# Editing an antibody Fv against ribosomal protein bS16

The target is bacterial small ribosomal subunit protein bS16.

Target sequence: MAVKIRMKRMGKKKSPFYRLVVADIRAPRDGKFIEEVGYYNPTAEPPVVKIDGDAVKKWIANGAKPSDTVKALLKKENIID

Starting Fv, numbered sequentially along each chain: VH: QVQLQESGPGLVKPSETLSLTCTVSGFSLSYYLVHWVRQAPGKGLEWLGVIYGDGYTEYNTPFTSRLTISVDTSKNQFSLKLSSVTAADTAVYYCARGLGPAFEHWGQGTLVTVSS VL: EIVLTQSPDFQSVTPKEKVTITCRASQSVYIVLHWYQQKPDQSPKLLIKHATDLLSGIPSRFSGSGSGTDFTLTINSLEAEDAATYYCQQHFGDIVTFGQGTKLEIK

Co-folded model of the target and the binder:
């Protein structure tokens, strides 16, 4: 069973924030997920990033695939190479 | 420092509404989840529900008709209301927090007794 | 609903012994399984996250193993302070459930 780590958009159109979630790739798009592992608010000053790095690494070691957007954020935060 | 503290009346009459408050400090309400968990005397842990910082809630199935969880960000407070209580609702009530629902921080709990 | 079944419900144990507690899930929860310790009149205390990850400050005699449906909490050399009730907990999907608990007493 394949799982992914993706962003779930929250907040207002001009003031979004995001939750990082682990979800089954087969799951309907209706918003069910396995585990929430972080959040990211790019509109805060300064921007707010809070990621459970240990959880993320454990999921990746167990085969989770981060989306391109999540991967970029994880690299910026020095959680992955 | 993260702290959660439950408060409310310790005695509630049958058929009335149990009302509790969880006062929090040391974290932003906008980005954290708060869960409510209870434990009847001598019994195991029972999850009641969760509220997200944006006000979204999920409730355990048996409680969907009686339970309301809410947040007042101006007061750093989460609230629980359980309607139509019976003796079976006698328990210690906890609020708890984690980034996800691995609960790293718990309040001390507050005992609510339902008795006529 | 995912049901977590712990075994045993109760065990009387001797200090220094190895103790094993199991938790079986009615369907796979991947690694989303956590262990708590609760002493009388206290709030639960998180011991292990994601089946195997010991929290900071928890003694190394505690360990966790498993994934999917079968999980184990092990105490390698029981100390008297470990007398408590232990709960497993999952949160796969939207609904959190706990196992029924395993009470350990000192002989």
């Amino acid at each position: 069973m394949a799982v992914k780590i993706r962003m779930k958009r929250m907040g207002k159109k001009k003031s979004p924030f995001y939750r990082l979630v682990v979800a089954d790739i087969r799951a309907p798009r209706d918003g069910k997920f396995i585990e929430e592992v972080g959040y990211y608010n790019p509109t805060a000053e300064p921007p707010v990033v809070k990621i459970d790095g240990d959880a993320v690494k454990k999921w990746i070691a167990n085969g989770a695939k981060p989306s391109d957007t999540v991967k970029a954020l994880l690299k910026k935060e020095n959680i992955i190479d | 420092q993260v702290q959660l503290q439950e408060s409310g009346p310790g005695l509630v009459k049958p058929s009335e509404t149990l009302s509790l408050t969880c006062t929090v400090s040391g974290f932003s309400l906008s980005y954290y989840l708060v869960h409510w968990v209870r434990q009847a005397p001598g019994k195991g842990l029972e999850w009641l529900g969760v509220i997200y910082g944006d006000g979204y809630t999920e409730y355990n199935t048996p409680f969907t008709s009686r339970l309301t969880i809410s947040v007042d960000t101006s007061k750093n407070q989460f609230s629980l209301k359980l309607s139509s209580v019976t003796a079976a609702d006698t328990a210690v009530y906890y609020c708890a927090r984690g980034l996800g629902p691995a609960f790293e921080h718990w309040g001390q709990g507050t005992l609510v007794t339902v008795s006529s | 609903e995912i049901v977590l079944t712990q075994s045993p419900d109760f065990q009387s144990v001797t200090p220094k012994e190895k103790v094993t507690i199991t938790c079986r899930a009615s369907q796979s929860v991947y690694i989303v399984l956590h262990w708590y310790q609760q002493k009388p009149d206290q709030s639960p205390k998180l011991l292990i996250k994601h089946a195997t990850d010991l929290l900071s400050g928890i003694p190394s005699r505690f360990s966790g193993s498993g994934s999917g449906t079968d999980f184990t909490l092990t105490i390698n050399s029981l100390e008297a302070e470990d007398a408590a009730t232990y709960y497993c907990q999952q949160h796969f999907g939207d609904i959190v459930t706990f196992g029924q608990g395993t009470k350990l007493e000192i002989k």

All structures and binding effects described here are computed, not measured.

## Trial 1: light-chain Asp94 to Asn

Light-chain Asp94, in CDR-L3, only grazes target Lys32. With Asn in its place, the Fv is predicted to bind more tightly and becomes the baseline, the design on which further edits are made. Asn94 rests against target Phe33, while heavy-chain Tyr31 loses its packing against target Asn41. A neutral amide is probably easier than a carboxylate to settle beside an aromatic ring.

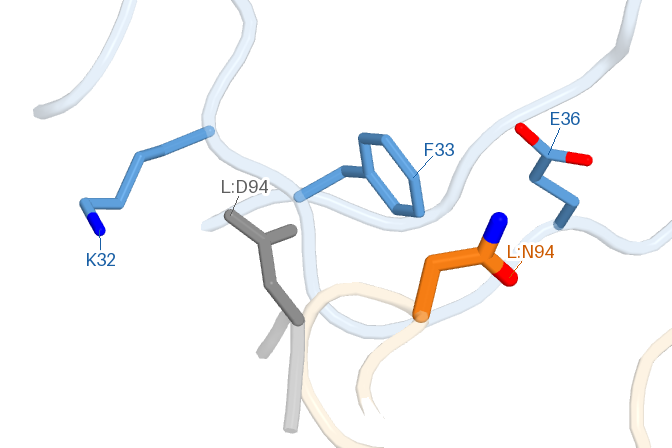
Light-chain Asp94 (gray) to Asn (orange), with target Lys32, Phe33 and Glu36 in blue. Each close-up shows one of several predicted models, with close polar atoms joined by dashes; the text follows the consensus of the predictions, so the two can differ.

## Trial 2: light-chain Val32 to Trp

In the baseline, light-chain Val32 of CDR-L1 lies against target Ile34 and Glu35. The Trp variant is predicted to bind far more weakly and is dropped. No reliable bound arrangement emerges, which suggests that the indole is too large for this space.

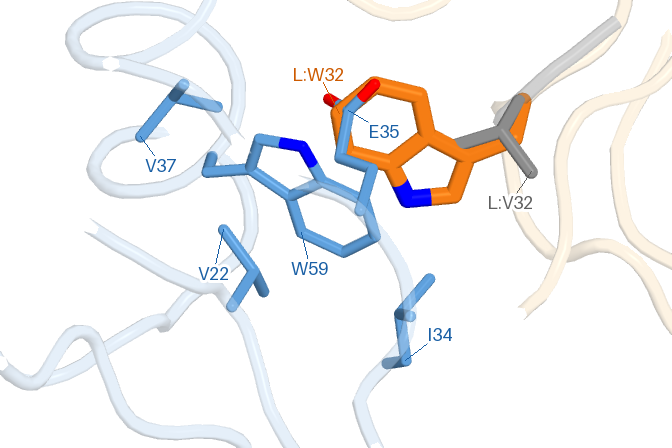
Light-chain Val32 to Trp, overlaid on the baseline pose, with target Val22, Ile34, Glu35, Val37 and Trp59.

## Trial 3: light-chain Thr52 to Asp and Phe92 to Trp

Light-chain Thr52 (CDR-L2) hydrogen-bonds to target Lys58, and light-chain Phe92 (CDR-L3) contacts target Ile34. With Asp and Trp respectively, the Fv is predicted to bind more weakly, so neither edit is kept.

Asp52 finds no lasting partner, Trp92 meets target Lys32 and Phe33, and the Fv shifts. Heavy-chain Tyr52 gains contacts with target Phe17 and Arg19, and heavy-chain Gly100 with target Glu36. However, light-chain Tyr30 and Ile31 leave target Trp59, and Ile31 also leaves target Lys58. Losing this hold on the helix may outweigh the gains, though neither edit can be singled out.

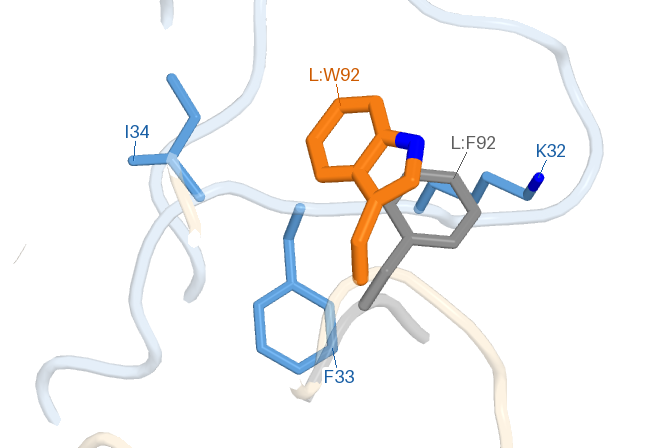
Light-chain Phe92 to Trp, with the baseline overlaid on the new pose, beside target Lys32, Phe33 and Ile34.

## Trial 4: light-chain His91 to Asn

Asn replaces light-chain His91, a CDR-L3 residue resting on target Glu35. Predicted binding is essentially unchanged, and the baseline stands. Asn91 hydrogen-bonds to the same glutamate, apparently an even exchange for the ring's packing.

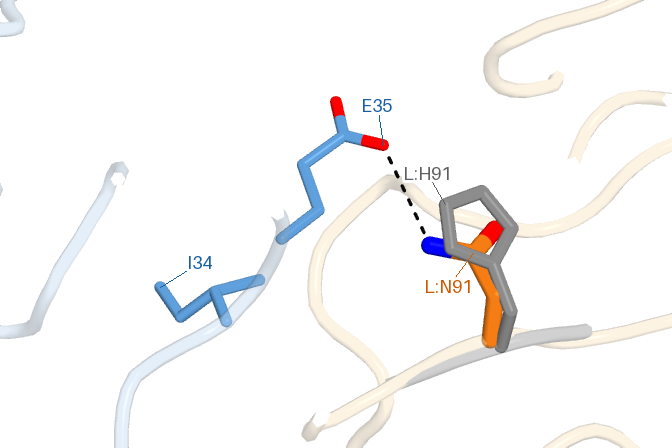
Light-chain His91 to Asn, with target Ile34 and Glu35.

## Trial 5: light-chain Val32 to Leu

This edit enlarges light-chain Val32, which contacts target Ile34 and Glu35, by one carbon. The variant is predicted to bind far more weakly, so Val stays. Leu32 touches the same residues, while light-chain Asp53 loses its packing against target Lys58. These contacts hardly explain so large an effect, but together with the Trp result they suggest a tight size limit.

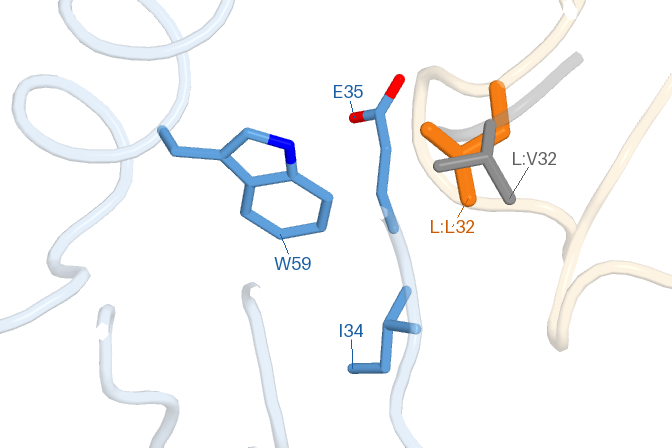
Light-chain Val32 to Leu, with target Ile34, Glu35 and Trp59.

## Trial 6: heavy-chain Tyr31 to Met and light-chain His50 to Asp

Heavy-chain Tyr31 (CDR-H1) touches target Tyr39, Val48 and Lys50. Light-chain His50 (CDR-L2) sits against target Glu35, Ala55 and Lys58, with a hydrogen bond to Glu35 and a backbone hydrogen bond to Lys58. The double variant is predicted to bind much more weakly and is set aside.

Met31 retains only target Lys50, and light-chain Asp53 no longer packs against target Lys58. Asp50 loses the histidine's contacts and brings a negative charge near target Glu35. Repulsion is a plausible cause, although the lost tyrosine packing may also contribute.

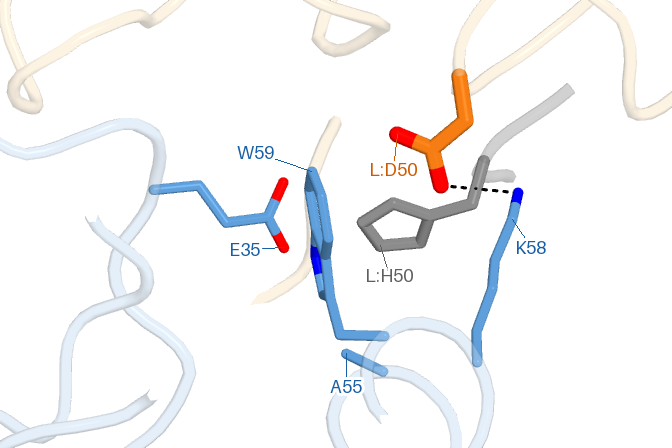
Light-chain His50 to Asp, with target Glu35, Ala55, Lys58 and Trp59.

## Trial 7: light-chain Thr52 to Tyr

Light-chain Thr52, a hydrogen-bond partner of target Lys58, becomes Tyr. This Fv is predicted to bind more weakly, leaving the baseline in place. Tyr52 only brushes the lysine, although heavy-chain Tyr52 gains a hydrogen bond to target Arg19. The bulky ring probably suits this site less well than a compact side chain.

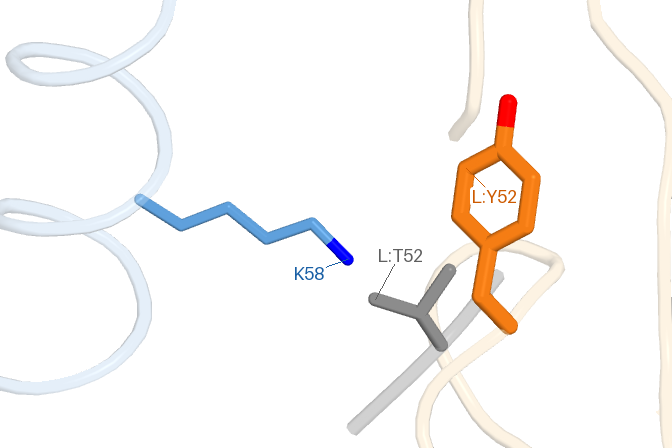
Light-chain Thr52 to Tyr, with target Lys58.

## Trial 8: light-chain Tyr30 to Leu and Gly93 to Ala

Light-chain Tyr30 (CDR-L1) hydrogen-bonds to target Asp24 and contacts target Ile34 and Trp59. Light-chain Gly93 (CDR-L3) bonds backbone to backbone with target Phe33 and Ile34. Together, the edits leave predicted binding about the same and are not carried forward.

Leu30 lacks the hydrogen bond but touches target Met1, Ile34 and Trp59, and Ala93 keeps only the Ile34 bond. Light-chain Val32 trades target Glu35 for Trp59. Added nonpolar contact may offset the lost bonds.

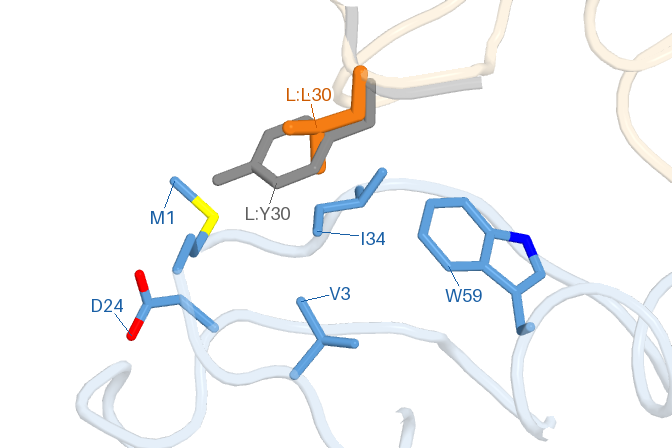
Light-chain Tyr30 to Leu, with target Met1, Val3, Asp24, Ile34 and Trp59.

## Trial 9: light-chain Val32 to Arg and His50 to Lys

Both light-chain residues border target Glu35, with Val32 also touching target Ile34, and His50 target Ala55 and Lys58. With both made positive, the Fv is predicted to bind far more weakly and is discarded. The complex cannot be modelled with confidence. Crowding at position 32 would fit the earlier trials, but the effect of Lys50 cannot be separated.

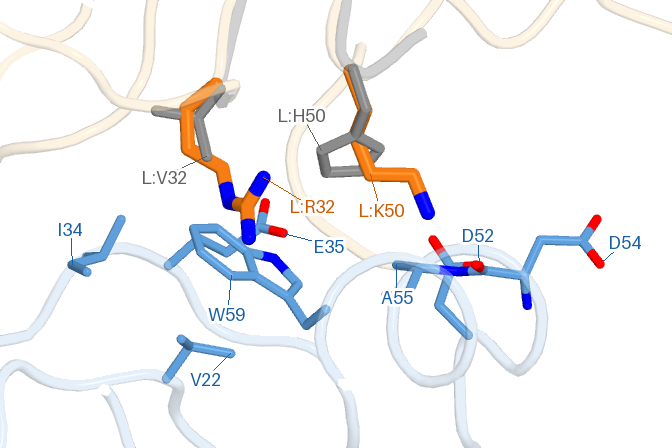
Light-chain Val32 to Arg and His50 to Lys, overlaid on the baseline pose, with target residues including Ile34, Glu35, Ala55 and Trp59.

## Trial 10: heavy-chain Pro101 to Tyr

Heavy-chain Pro101, in CDR-H3, has no stable contact with the target. The Tyr variant is predicted to bind more tightly and becomes the baseline. Tyr101 has no such contact either, but light-chain Val32 now reaches target Trp59. The benefit may be indirect, perhaps through loop shape or packing between the antibody chains.

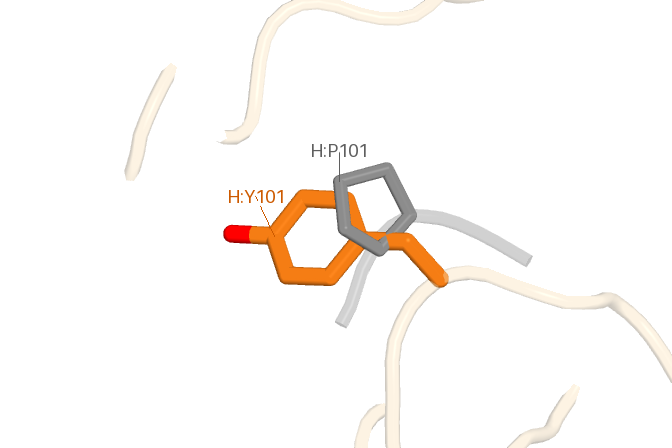
Heavy-chain Pro101 to Tyr, with no target residue near enough to draw.

## Trial 11: light-chain Thr52 to Val

Val keeps the shape of light-chain Thr52, which hydrogen-bonds to target Lys58, but lacks its hydroxyl. The variant is predicted to bind about as tightly as the baseline, and Thr is retained. Val52 makes only marginal contact with the lysine, light-chain Val32 leaves target Trp59, and light-chain His50 loses its packing against target Lys58. Compared with the Tyr result, this suggests that compactness matters more here than the hydrogen bond.

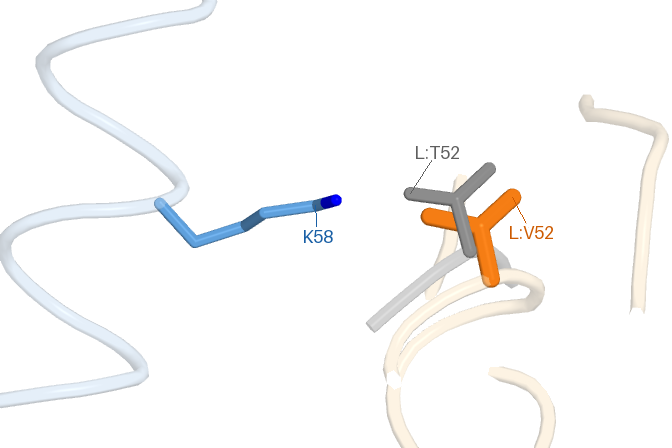
Light-chain Thr52 to Val, with target Lys58.

## Trial 12: heavy-chain Tyr31 to Ser and Leu99 to Lys

Heavy-chain Tyr31 now rests only on target Lys50, while heavy-chain Leu99 (CDR-H3) lies against target Asp52. Carrying both edits, the Fv is predicted to bind more tightly and takes over as the baseline.

Ser31 scarcely reaches target Lys50, whereas Lys99 makes a backbone hydrogen bond to it and keeps the Asp52 contact. Heavy-chain Tyr56 gains packing against target Tyr39, and light-chain Tyr30 a hydrogen bond to target Asp24, but light-chain Lys49 loses its salt bridge with target Asp52. Lysine plausibly suits an acidic neighbor better than leucine does, though either edit could be responsible.

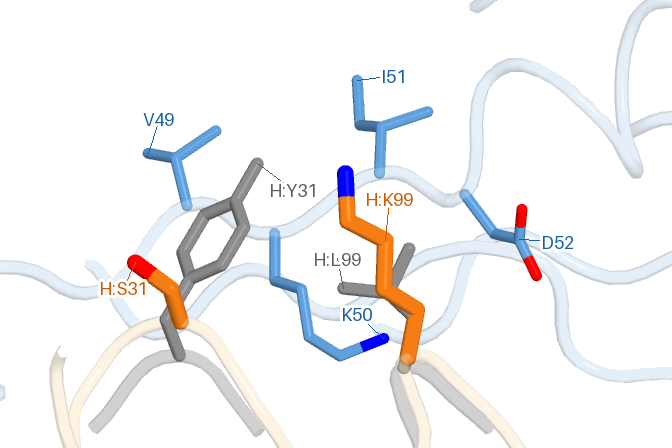
Heavy-chain Tyr31 to Ser and Leu99 to Lys, with target Val49, Lys50, Ile51 and Asp52.

## Trial 13: heavy-chain Lys99 to Asp

This edit reverses the charge of heavy-chain Lys99, which contacts target Lys50 and Asp52. The result is predicted to bind more weakly, so Lys remains. Asp99 forms a salt bridge with Lys50 but sits close to the negative Asp52, and that repulsion likely outweighs the gain. Heavy-chain Tyr32 also replaces heavy-chain Leu33 against target Lys50, and light-chain Val32 leaves target Trp59.

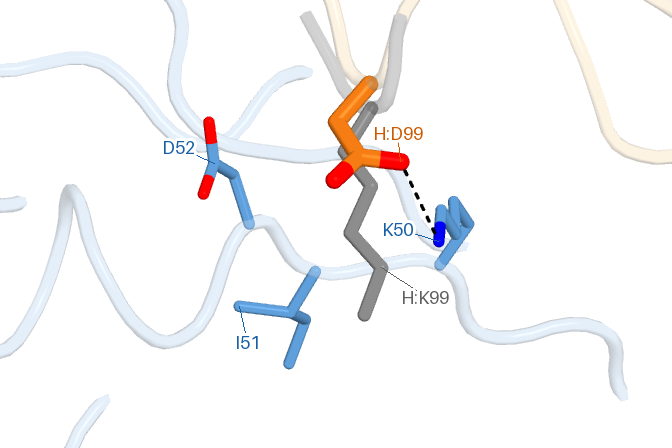
Heavy-chain Lys99 to Asp, with target Lys50, Ile51 and Asp52.

## Trial 14: light-chain Ile31 to Phe

Light-chain Ile31, in CDR-L1, lies against Lys58 and Trp59 on a target helix. Phe makes little difference to predicted binding and is not adopted. It keeps both contacts and adds target Asn62. Light-chain His50 gains a backbone hydrogen bond to target Lys58, while light-chain Val32 loses target Trp59, so the changes may cancel.

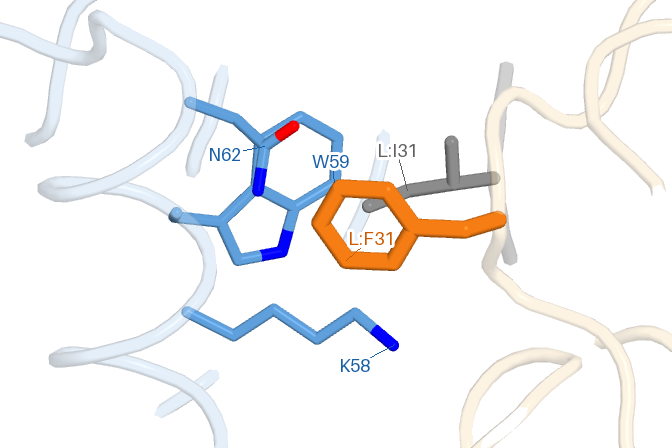
Light-chain Ile31 to Phe, with target Lys58, Trp59 and Asn62.

## Trial 15: heavy-chain Asp54 to Thr

Heavy-chain Asp54, in CDR-H2, hydrogen-bonds to target Tyr39 and Asn41 and touches target Val48. With Thr there, the Fv is predicted to bind more weakly, and the baseline holds. Thr54 only skims Tyr39 and Asn41, and heavy-chain Tyr56 parts from Tyr39. A lone hydroxyl probably cannot replace a carboxylate that accepts bonds from both residues.

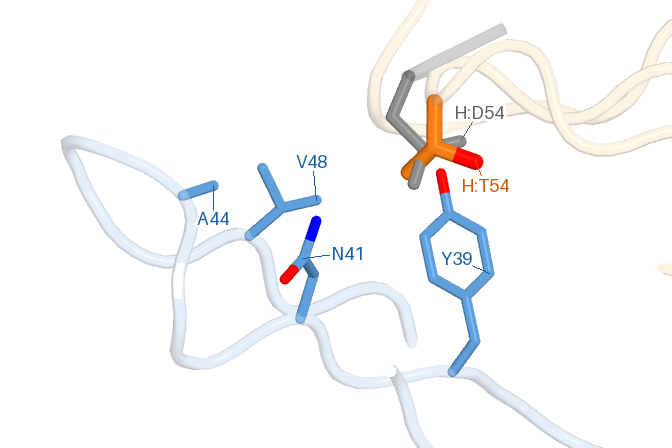
Heavy-chain Asp54 to Thr, with target Tyr39, Asn41, Ala44 and Val48.

## The final design

The best design comes from trial 12 and is predicted to bind far more tightly than the starting Fv, with a confidently modelled interface. It combines light-chain Asp94 to Asn with heavy-chain Tyr31 to Ser, Leu99 to Lys and Pro101 to Tyr.

Final sequence: VH: QVQLQESGPGLVKPSETLSLTCTVSGFSLSSYLVHWVRQAPGKGLEWLGVIYGDGYTEYNTPFTSRLTISVDTSKNQFSLKLSSVTAADTAVYYCARGKGYAFEHWGQGTLVTVSS VL: EIVLTQSPDFQSVTPKEKVTITCRASQSVYIVLHWYQQKPDQSPKLLIKHATDLLSGIPSRFSGSGSGTDFTLTINSLEAEDAATYYCQQHFGNIVTFGQGTKLEIK

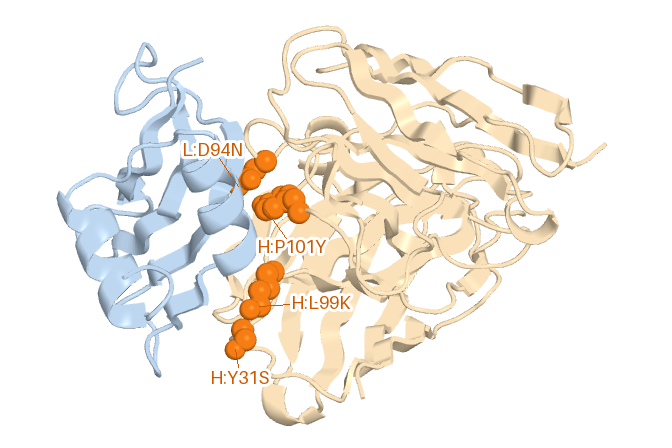
The final complex, with the target pale blue, the Fv pale orange and side chains that differ from the start as orange spheres.

## What bS16 wants from a binder

The light chain covers target Phe33 to Glu35 and the helical Lys58 and Trp59. Here the predictions favor a small Val at light-chain position 32, His at 50 beside target Glu35, compact Thr or Val at 52, and neutral Asn at 94. Light-chain Asp53 supplies a salt bridge to target Lys58, and light-chain Phe92 covers target Ile34. Light-chain positions 31 and 91 appear more tolerant, as do 30 and 93 when edited together.

On the heavy chain, the predictions favor Asp54 as a hydrogen-bond acceptor for target Tyr39 and Asn41, Lys99 beside target Asp52 (introduced with Ser31), and Tyr101 despite its lack of direct contact. Heavy-chain Tyr52 and Glu58 engage target Glu36 and Arg19 respectively, but remain untested.

The predictions favor avoiding larger side chains at light-chain position 32, a bulky ring at light-chain position 52, and acidic residues close to target Asp52 or, less certainly, Glu35.